Side-chain edits to an antibody Fv directed at a Marinobacter polyketide cyclase/dehydrase

The target is a polyketide cyclase/dehydrase from Marinobacter, possibly one domain of the full protein.

Target sequence: MAMYTIEIDETFDVPRNRVFALFADHGRFGKMLGAPVKRIQDSDQADPNGIGSVRKIGIGPLSLEETVIGFEPDSLIEYTITSMSPIRNHMGRIRFEDSGEGGTRVNYTITFEDIVPFTGKVVSAALEQGIRKGIKRVPKLA

Starting Fv: VH: EVQLVESGGGLVQPGKSLKLSCEASGFTLSRYSMHWVRQAPGRGLESVAYINWNEFVTKYADAVKGRFTVSRDNAKNLLFLQMNILKSEDTAMYYCARMEYKSAYWGQGTMVTVSS VL: DIQMTQSPSSLPASLGDRVTINCQASQDISSYLNWYQQKPGKAPKLLIYYASNLADGVPSRFSGSGSGRDSSFTISSLESEDIGSYYCQQTTRLPFTFGPGTKLEIK

Structure prediction before any mutation:
Amino acid sequence: MAMYTIEIDETFDVPRNRVFALFADHGRFGKMLGAPVKRIQDSDQADPNGIGSVRKIGIGPLSLEETVIGFEPDSLIEYTITSMSPIRNHMGRIRFEDSGEGGTRVNYTITFEDIVPFTGKVVSAALEQGIRKGIKRVPKLA
Amino acid sequence: EVQLVESGGGLVQPGKSLKLSCEASGFTLSRYSMHWVRQAPGRGLESVAYINWNEFVTKYADAVKGRFTVSRDNAKNLLFLQMNILKSEDTAMYYCARMEYKSAYWGQGTMVTVSS
Amino acid sequence: DIQMTQSPSSLPASLGDRVTINCQASQDISSYLNWYQQKPGKAPKLLIYYASNLADGVPSRFSGSGSGRDSSFTISSLESEDIGSYYCQQTTRLPFTFGPGTKLEIK
Repeated sequence: MAMYTIEIDETFDVPRNRVFALFADHGRFGKMLGAPVKRIQDSDQADPNGIGSVRKIGIGPLSLEETVIGFEPDSLIEYTITSMSPIRNHMGRIRFEDSGEGGTRVNYTITFEDIVPFTGKVVSAALEQGIRKGIKRVPKLA
Repeated sequence: EVQLVESGGGLVQPGKSLKLSCEASGFTLSRYSMHWVRQAPGRGLESVAYINWNEFVTKYADAVKGRFTVSRDNAKNLLFLQMNILKSEDTAMYYCARMEYKSAYWGQGTMVTVSS
Repeated sequence: DIQMTQSPSSLPASLGDRVTINCQASQDISSYLNWYQQKPGKAPKLLIYYASNLADGVPSRFSGSGSGRDSSFTISSLESEDIGSYYCQQTTRLPFTFGPGTKLEIK
């Protein structure tokens, strides 16, 4: 069983609250990443995207569900896979900080282990490539 | 060797409470999500509760929502099911289980009988 | 919760028969479906995961297929040790609900 870590650290010339709003809204997050995403359960918090909200990602054989487990407005989003998956102990963390001059630094980490050998290598590469490509859309979509 | 051992079952009156335990050995409980599944005598399997590996996510079957609470003590390799406001329809063998993508591990169960 | 159904509920069969059990979900579950075997007095045992993959140590006479809402489980040639109950389980959405079971008996 192998451990995988993805870390993406990017800065944008966009105010932090607007960058956070893009990542926090499950539908907008999916649009940014170019993946089908639907919120299938609202949070009990005031923001329907908050802690306890669930999103379905993908269609068909690669679909999975993720639950938001950390939600600090303008600062932090944490989530984990809560459906059956060939990877386990998945944690996504997105930290938002001011970068000076009204911009935003985003630190996005994903950690997980594979259950099916070699699946994690493919998943890690696909996720990193997808997120790096999608995060370039932040200035346009935020 | 992965082993799961349930305990805490017994005869209890309707409306009362009971707490089940599941002791895990042969693996580090804190790295795994866990499930409670029950089976009424002569009946099929019924999911009861789920708790994820880091404890932040719990899910319950509709029949037990608001009455049952799943919890874990990872330091002691223990999983719990607190069962409140018990009803006759809760009578079942209760299993704890570790369910992964391509493998599953079950205990042998502990019997709960809810009868006046 | 996702409702699961199975047919038949009881299945008498002869040794050597090809046996098929069907499972339906109340909504699309893709191929996130498992099959369990439970022998009398024992805990359930995972046979098939993700609709069609054999779990480790499971004989090749067992197979599964399906996606969407419909899935099936087949024993190609029934053996006496296959007596017991069989359950499908969806694994797309928590809680991972089971079908009501199929009791397989040798006639």

All structures and binding outcomes here are computed, and none is measured. Numbering runs sequentially along each chain, and binder residues are marked heavy-chain or light-chain.

The site combines strand residues, including target K56, E65, T67 and I69, with loops spanning target G60 to S63, T82 to H90, and I115 and V116. Each round makes one edit to the running best, initially the starting Fv.

Round 1 changes heavy-chain F to L at position 56, in CDR-H2. The edit presumably makes the binder superior to the running best in predicted binding, and it is kept. Both side chains rest against target I69, so an aliphatic group appears sufficient there. Elsewhere, heavy-chain R31 reaches target M1, and target R88 exchanges a hydrogen bond with heavy-chain Y32 for a salt bridge with heavy-chain E100.

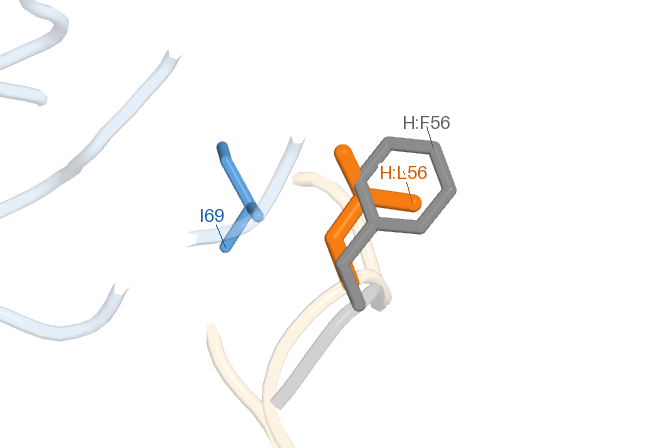
Heavy-chain F to L at position 56 beside target I69, with the old side chain gray, the new one orange and target residues blue. Each close-up shows one of several predicted models, with close polar atoms joined by dashes; only those that persist from model to model count as bonds in the text.

Round 2 changes light-chain P to L at position 95, in CDR-L3. Predicted binding improves, and the edit is carried forward. Neither residue touches the target consistently. Heavy-chain R31 gains a backbone hydrogen bond to target R88, while the heavy-chain E100 salt bridge disappears. Removing proline may let the loop settle differently, but the contacts do not explain the gain.

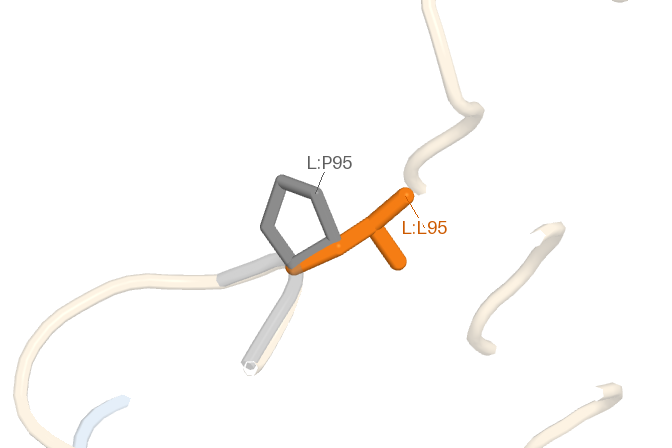
Light-chain P to L at position 95, with no target residue near enough to draw.

Round 3 changes light-chain T to D at position 92, in CDR-L3. The computed outcome is strongly negative for binding, and the edit is dropped. Threonine only grazes target E65 and S83. Aspartate forms a salt bridge with target K56 but lies close to the like-charged E65. Light-chain T91 loses its backbone hydrogen bond with target M84, and light-chain F96 leaves target S83. Repulsion and a disturbed loop probably outweigh both the new ion pair and the returning heavy-chain E100 salt bridge.

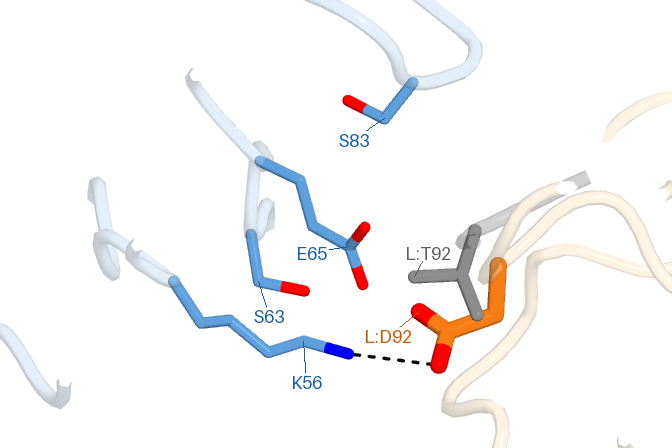
Light-chain T to D at position 92 with target K56, S63, E65 and S83.

Round 4 changes heavy-chain R to K at position 31, in CDR-H1. The edit appears highly detrimental to predicted binding and is rejected. Despite the nearby positive charge of target R88, arginine makes backbone hydrogen bonds to R88 and N89 and a salt bridge with target E113. Lysine merely brushes R88 and N89. Charge alone seems insufficient, and arginine's reach and broad guanidinium group may be what hold this arrangement together.

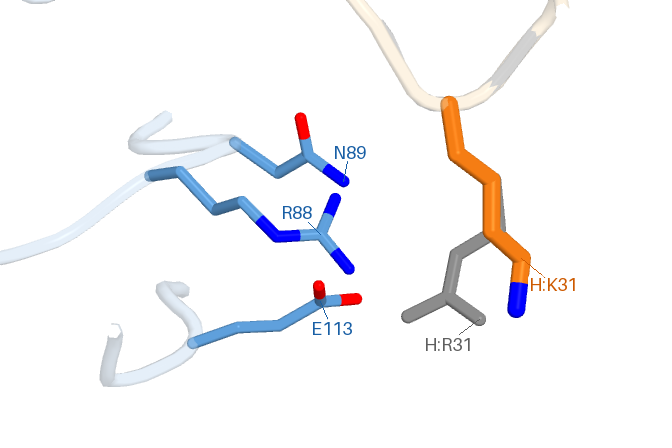
Heavy-chain R to K at position 31 with target R88, N89 and E113.

Round 5 changes heavy-chain Y to H at position 32, in CDR-H1. Predicted binding is far inferior to that of the running best, so tyrosine stays. Tyrosine lies against target R88, whereas histidine hydrogen-bonds to it. Hydrogen bonds from heavy-chain R31 to target R88 and from light-chain S30 to target G60 are lost. A broad aromatic face probably suits this arginine better than a small polar ring does.

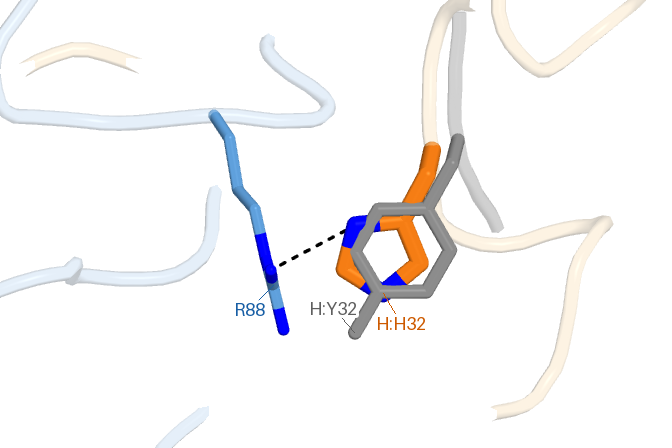
Heavy-chain Y to H at position 32 beside target R88.

Round 6 changes heavy-chain Y to H at position 101, in CDR-H3. Predicted binding deteriorates sharply, and the edit is discarded. Tyrosine covers target S85, P86 and V116, a largely nonpolar patch. The histidine variant cannot be placed reliably on the target, so its contacts are unknown. Its ring may be too small and polar for this surface.

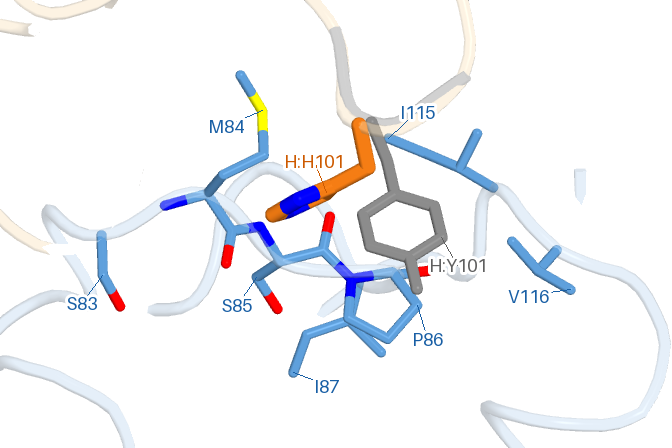
Heavy-chain Y to H at position 101, overlaid on the earlier design's pose, with target S83 to I87, I115 and V116.

Round 7 changes heavy-chain W to H at position 53, in CDR-H2. Against the running best, the computed result is strongly negative for binding, and tryptophan is retained. Both rings lie against target N89, and histidine adds a hydrogen bond to it. That bond presumably cannot repay the loss of the large indole surface.

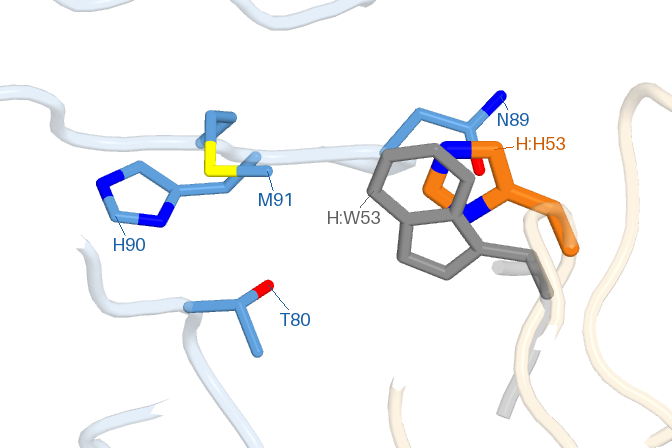
Heavy-chain W to H at position 53 with target T80, N89, H90 and M91.

Round 8 changes light-chain Y to R at position 50, in CDR-L2. The edit appears very harmful to modelled binding and is not kept. Tyrosine hydrogen-bonds to the backbone of target P61, while the arginine variant has no dependable placement. Arginine can also donate hydrogen bonds, so tyrosine's rigid, uncharged shape may be what matters.

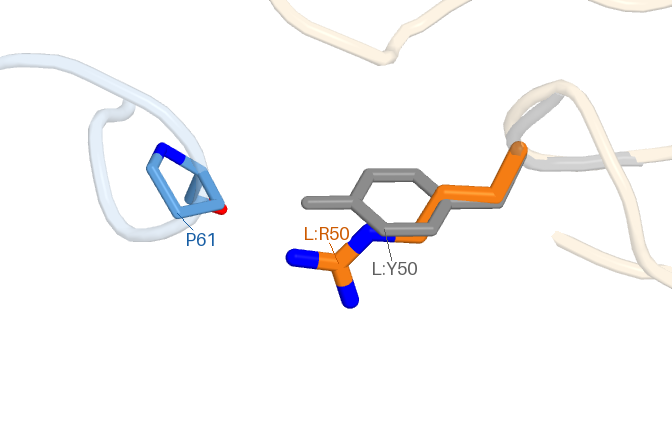
Light-chain Y to R at position 50, overlaid on the earlier design's pose, beside target P61.

Round 9 changes light-chain Y to K at position 32, in CDR-L1. The variant is predicted to be a superior binder and becomes the running best. Tyrosine hydrogen-bonds to the backbone of target S63 and leans on S63 and M84. Lysine gives up that packing but hydrogen-bonds to the backbones of both residues, and the heavy-chain E100 salt bridge with target R88 returns. A flexible chain ending in an ammonium group plausibly suits the carbonyls of these neighboring loops.

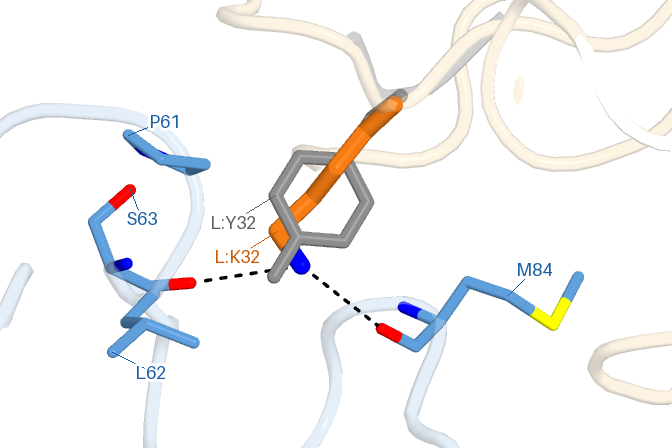
Light-chain Y to K at position 32 with target P61, L62, S63 and M84.

Round 10 changes light-chain F to D at position 96, in CDR-L3. Predicted binding holds roughly steady, and the running best is unchanged. Phenylalanine sits against target S83 and M84, while aspartate scarcely reaches M84. Light-chain K32 adds a hydrogen bond to target S63, and light-chain Y50 settles against target P61. These gains may compensate, or the ring may contribute little.

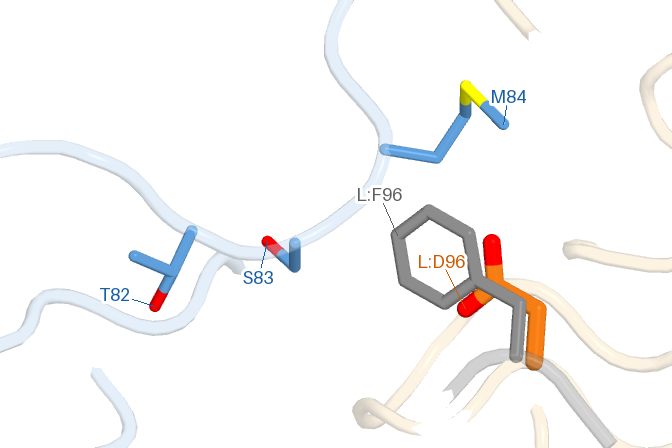
Light-chain F to D at position 96 with target T82, S83 and M84.

Round 11 changes light-chain L to S at position 94, in CDR-L3. The computed outcome is negative for binding, so leucine stays. Serine replaces leucine's packing against target T82 with a hydrogen bond to its backbone. Light-chain K32 gains a bond to the target P61 backbone, but heavy-chain R31 and K59 lose theirs to target N89 and Q41, respectively. Leucine's nonpolar fit seems worth more than the polar contact.

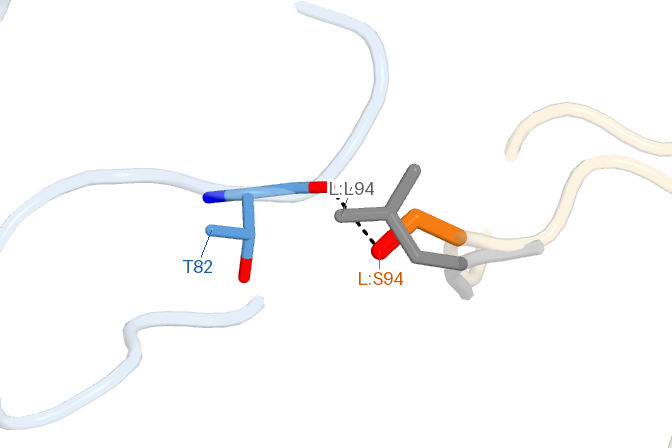
Light-chain L to S at position 94 beside target T82.

Round 12 changes heavy-chain Y to R at position 101. The edit appears severely detrimental to predicted binding and is rejected. As with histidine, the model finds no reliable arrangement to replace tyrosine's contact with target S85, P86 and V116. A charged, flexible side chain is probably a poor match for this patch.

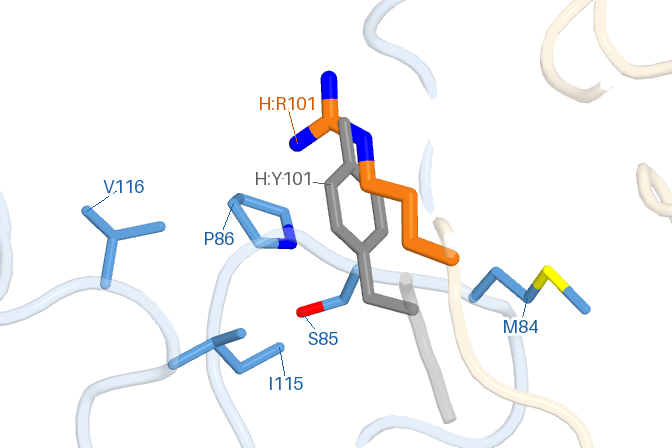
Heavy-chain Y to R at position 101, overlaid on the earlier design's pose, with target M84, S85, P86, I115 and V116.

Round 13 changes heavy-chain Y to F at position 101. Predicted binding is about on par with the running best, which is retained. Phenylalanine covers target S85, P86 and V116 just as tyrosine does, although heavy-chain K59 loses its bond to target Q41. Together with the histidine and arginine variants, this suggests that the hydrophobic ring matters and the hydroxyl is dispensable.

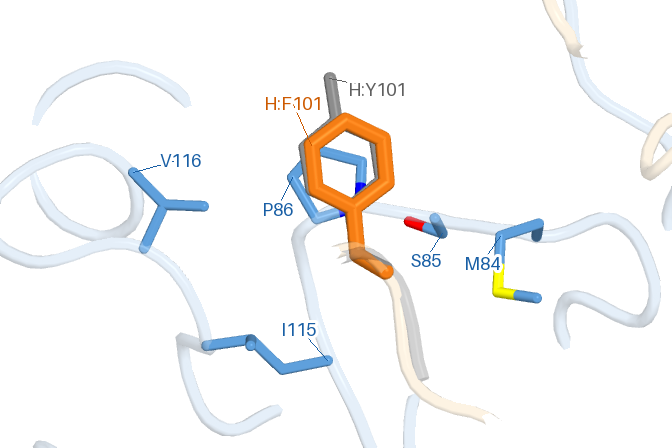
Heavy-chain Y to F at position 101 with target M84, S85, P86, I115 and V116.

Round 14 changes light-chain T to S at position 91, in CDR-L3. Modelled binding stays about level, and the edit is not adopted. Both residues touch target M84 and share a backbone-to-backbone hydrogen bond with it, which should not require threonine's methyl group. Heavy-chain Y101 gains contact with M84, and heavy-chain K59 again releases target Q41.

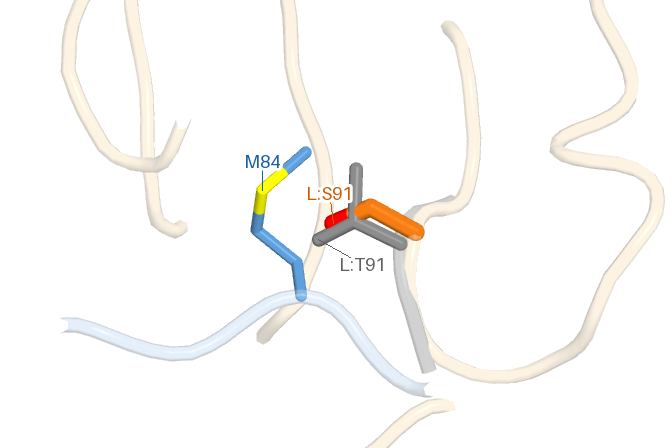
Light-chain T to S at position 91 beside target M84.

Round 15 changes light-chain L to F at position 94. The computed effect on binding is strongly negative, and the edit is dropped. Phenylalanine keeps the contact with target T82, adds a backbone hydrogen bond to it and reaches target S83. However, heavy-chain V57 leaves target T67, light-chain R93 leaves target I40, and heavy-chain K59 loses target Q41. The bulkier ring may push its neighbors away. Since serine also fares worse, this position seems to need a medium-sized nonpolar residue.

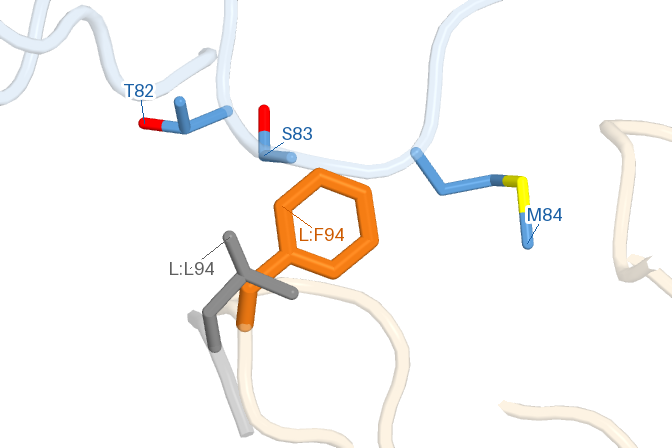
Light-chain L to F at position 94 with target T82, S83 and M84.

The overall best design carries heavy-chain F to L at position 56, light-chain P to L at position 95 and light-chain Y to K at position 32. It is predicted to bind far better than the starting Fv, with a confidently modelled interface.

Final Fv: VH: EVQLVESGGGLVQPGKSLKLSCEASGFTLSRYSMHWVRQAPGRGLESVAYINWNELVTKYADAVKGRFTVSRDNAKNLLFLQMNILKSEDTAMYYCARMEYKSAYWGQGTMVTVSS VL: DIQMTQSPSSLPASLGDRVTINCQASQDISSKLNWYQQKPGKAPKLLIYYASNLADGVPSRFSGSGSGRDSSFTISSLESEDIGSYYCQQTTRLLFTFGPGTKLEIK

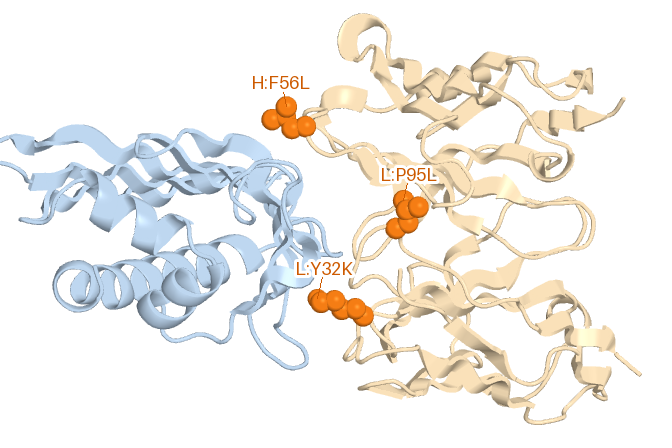
The whole final complex, with the target pale blue, the binder pale orange and side chains that differ from the start as orange spheres.

The predictions favor a binder that surrounds the target loop from T82 to N89. On the heavy chain, this calls for R31 at target R88, N89 and E113, Y32 against target R88, W53 against target N89 and M91, and tyrosine or phenylalanine at position 101 over target P86 and V116. Leucine suits heavy-chain position 56, beside target I69.

On the light chain, the predictions favor K32 and Y50 as donors to the target backbone, L94 against target T82, and leucine over proline at position 95. Position 91 accepts threonine or serine, with its backbone bond to target M84 intact, and position 96 tolerates aspartate. They disfavor an acidic residue near target E65, histidine in place of the large heavy-chain rings, lysine at heavy-chain position 31, and arginine at heavy-chain position 101 or light-chain position 50. They also disfavor serine or phenylalanine at light-chain position 94, where an added hydrogen bond does not appear to make up for a poorer fit.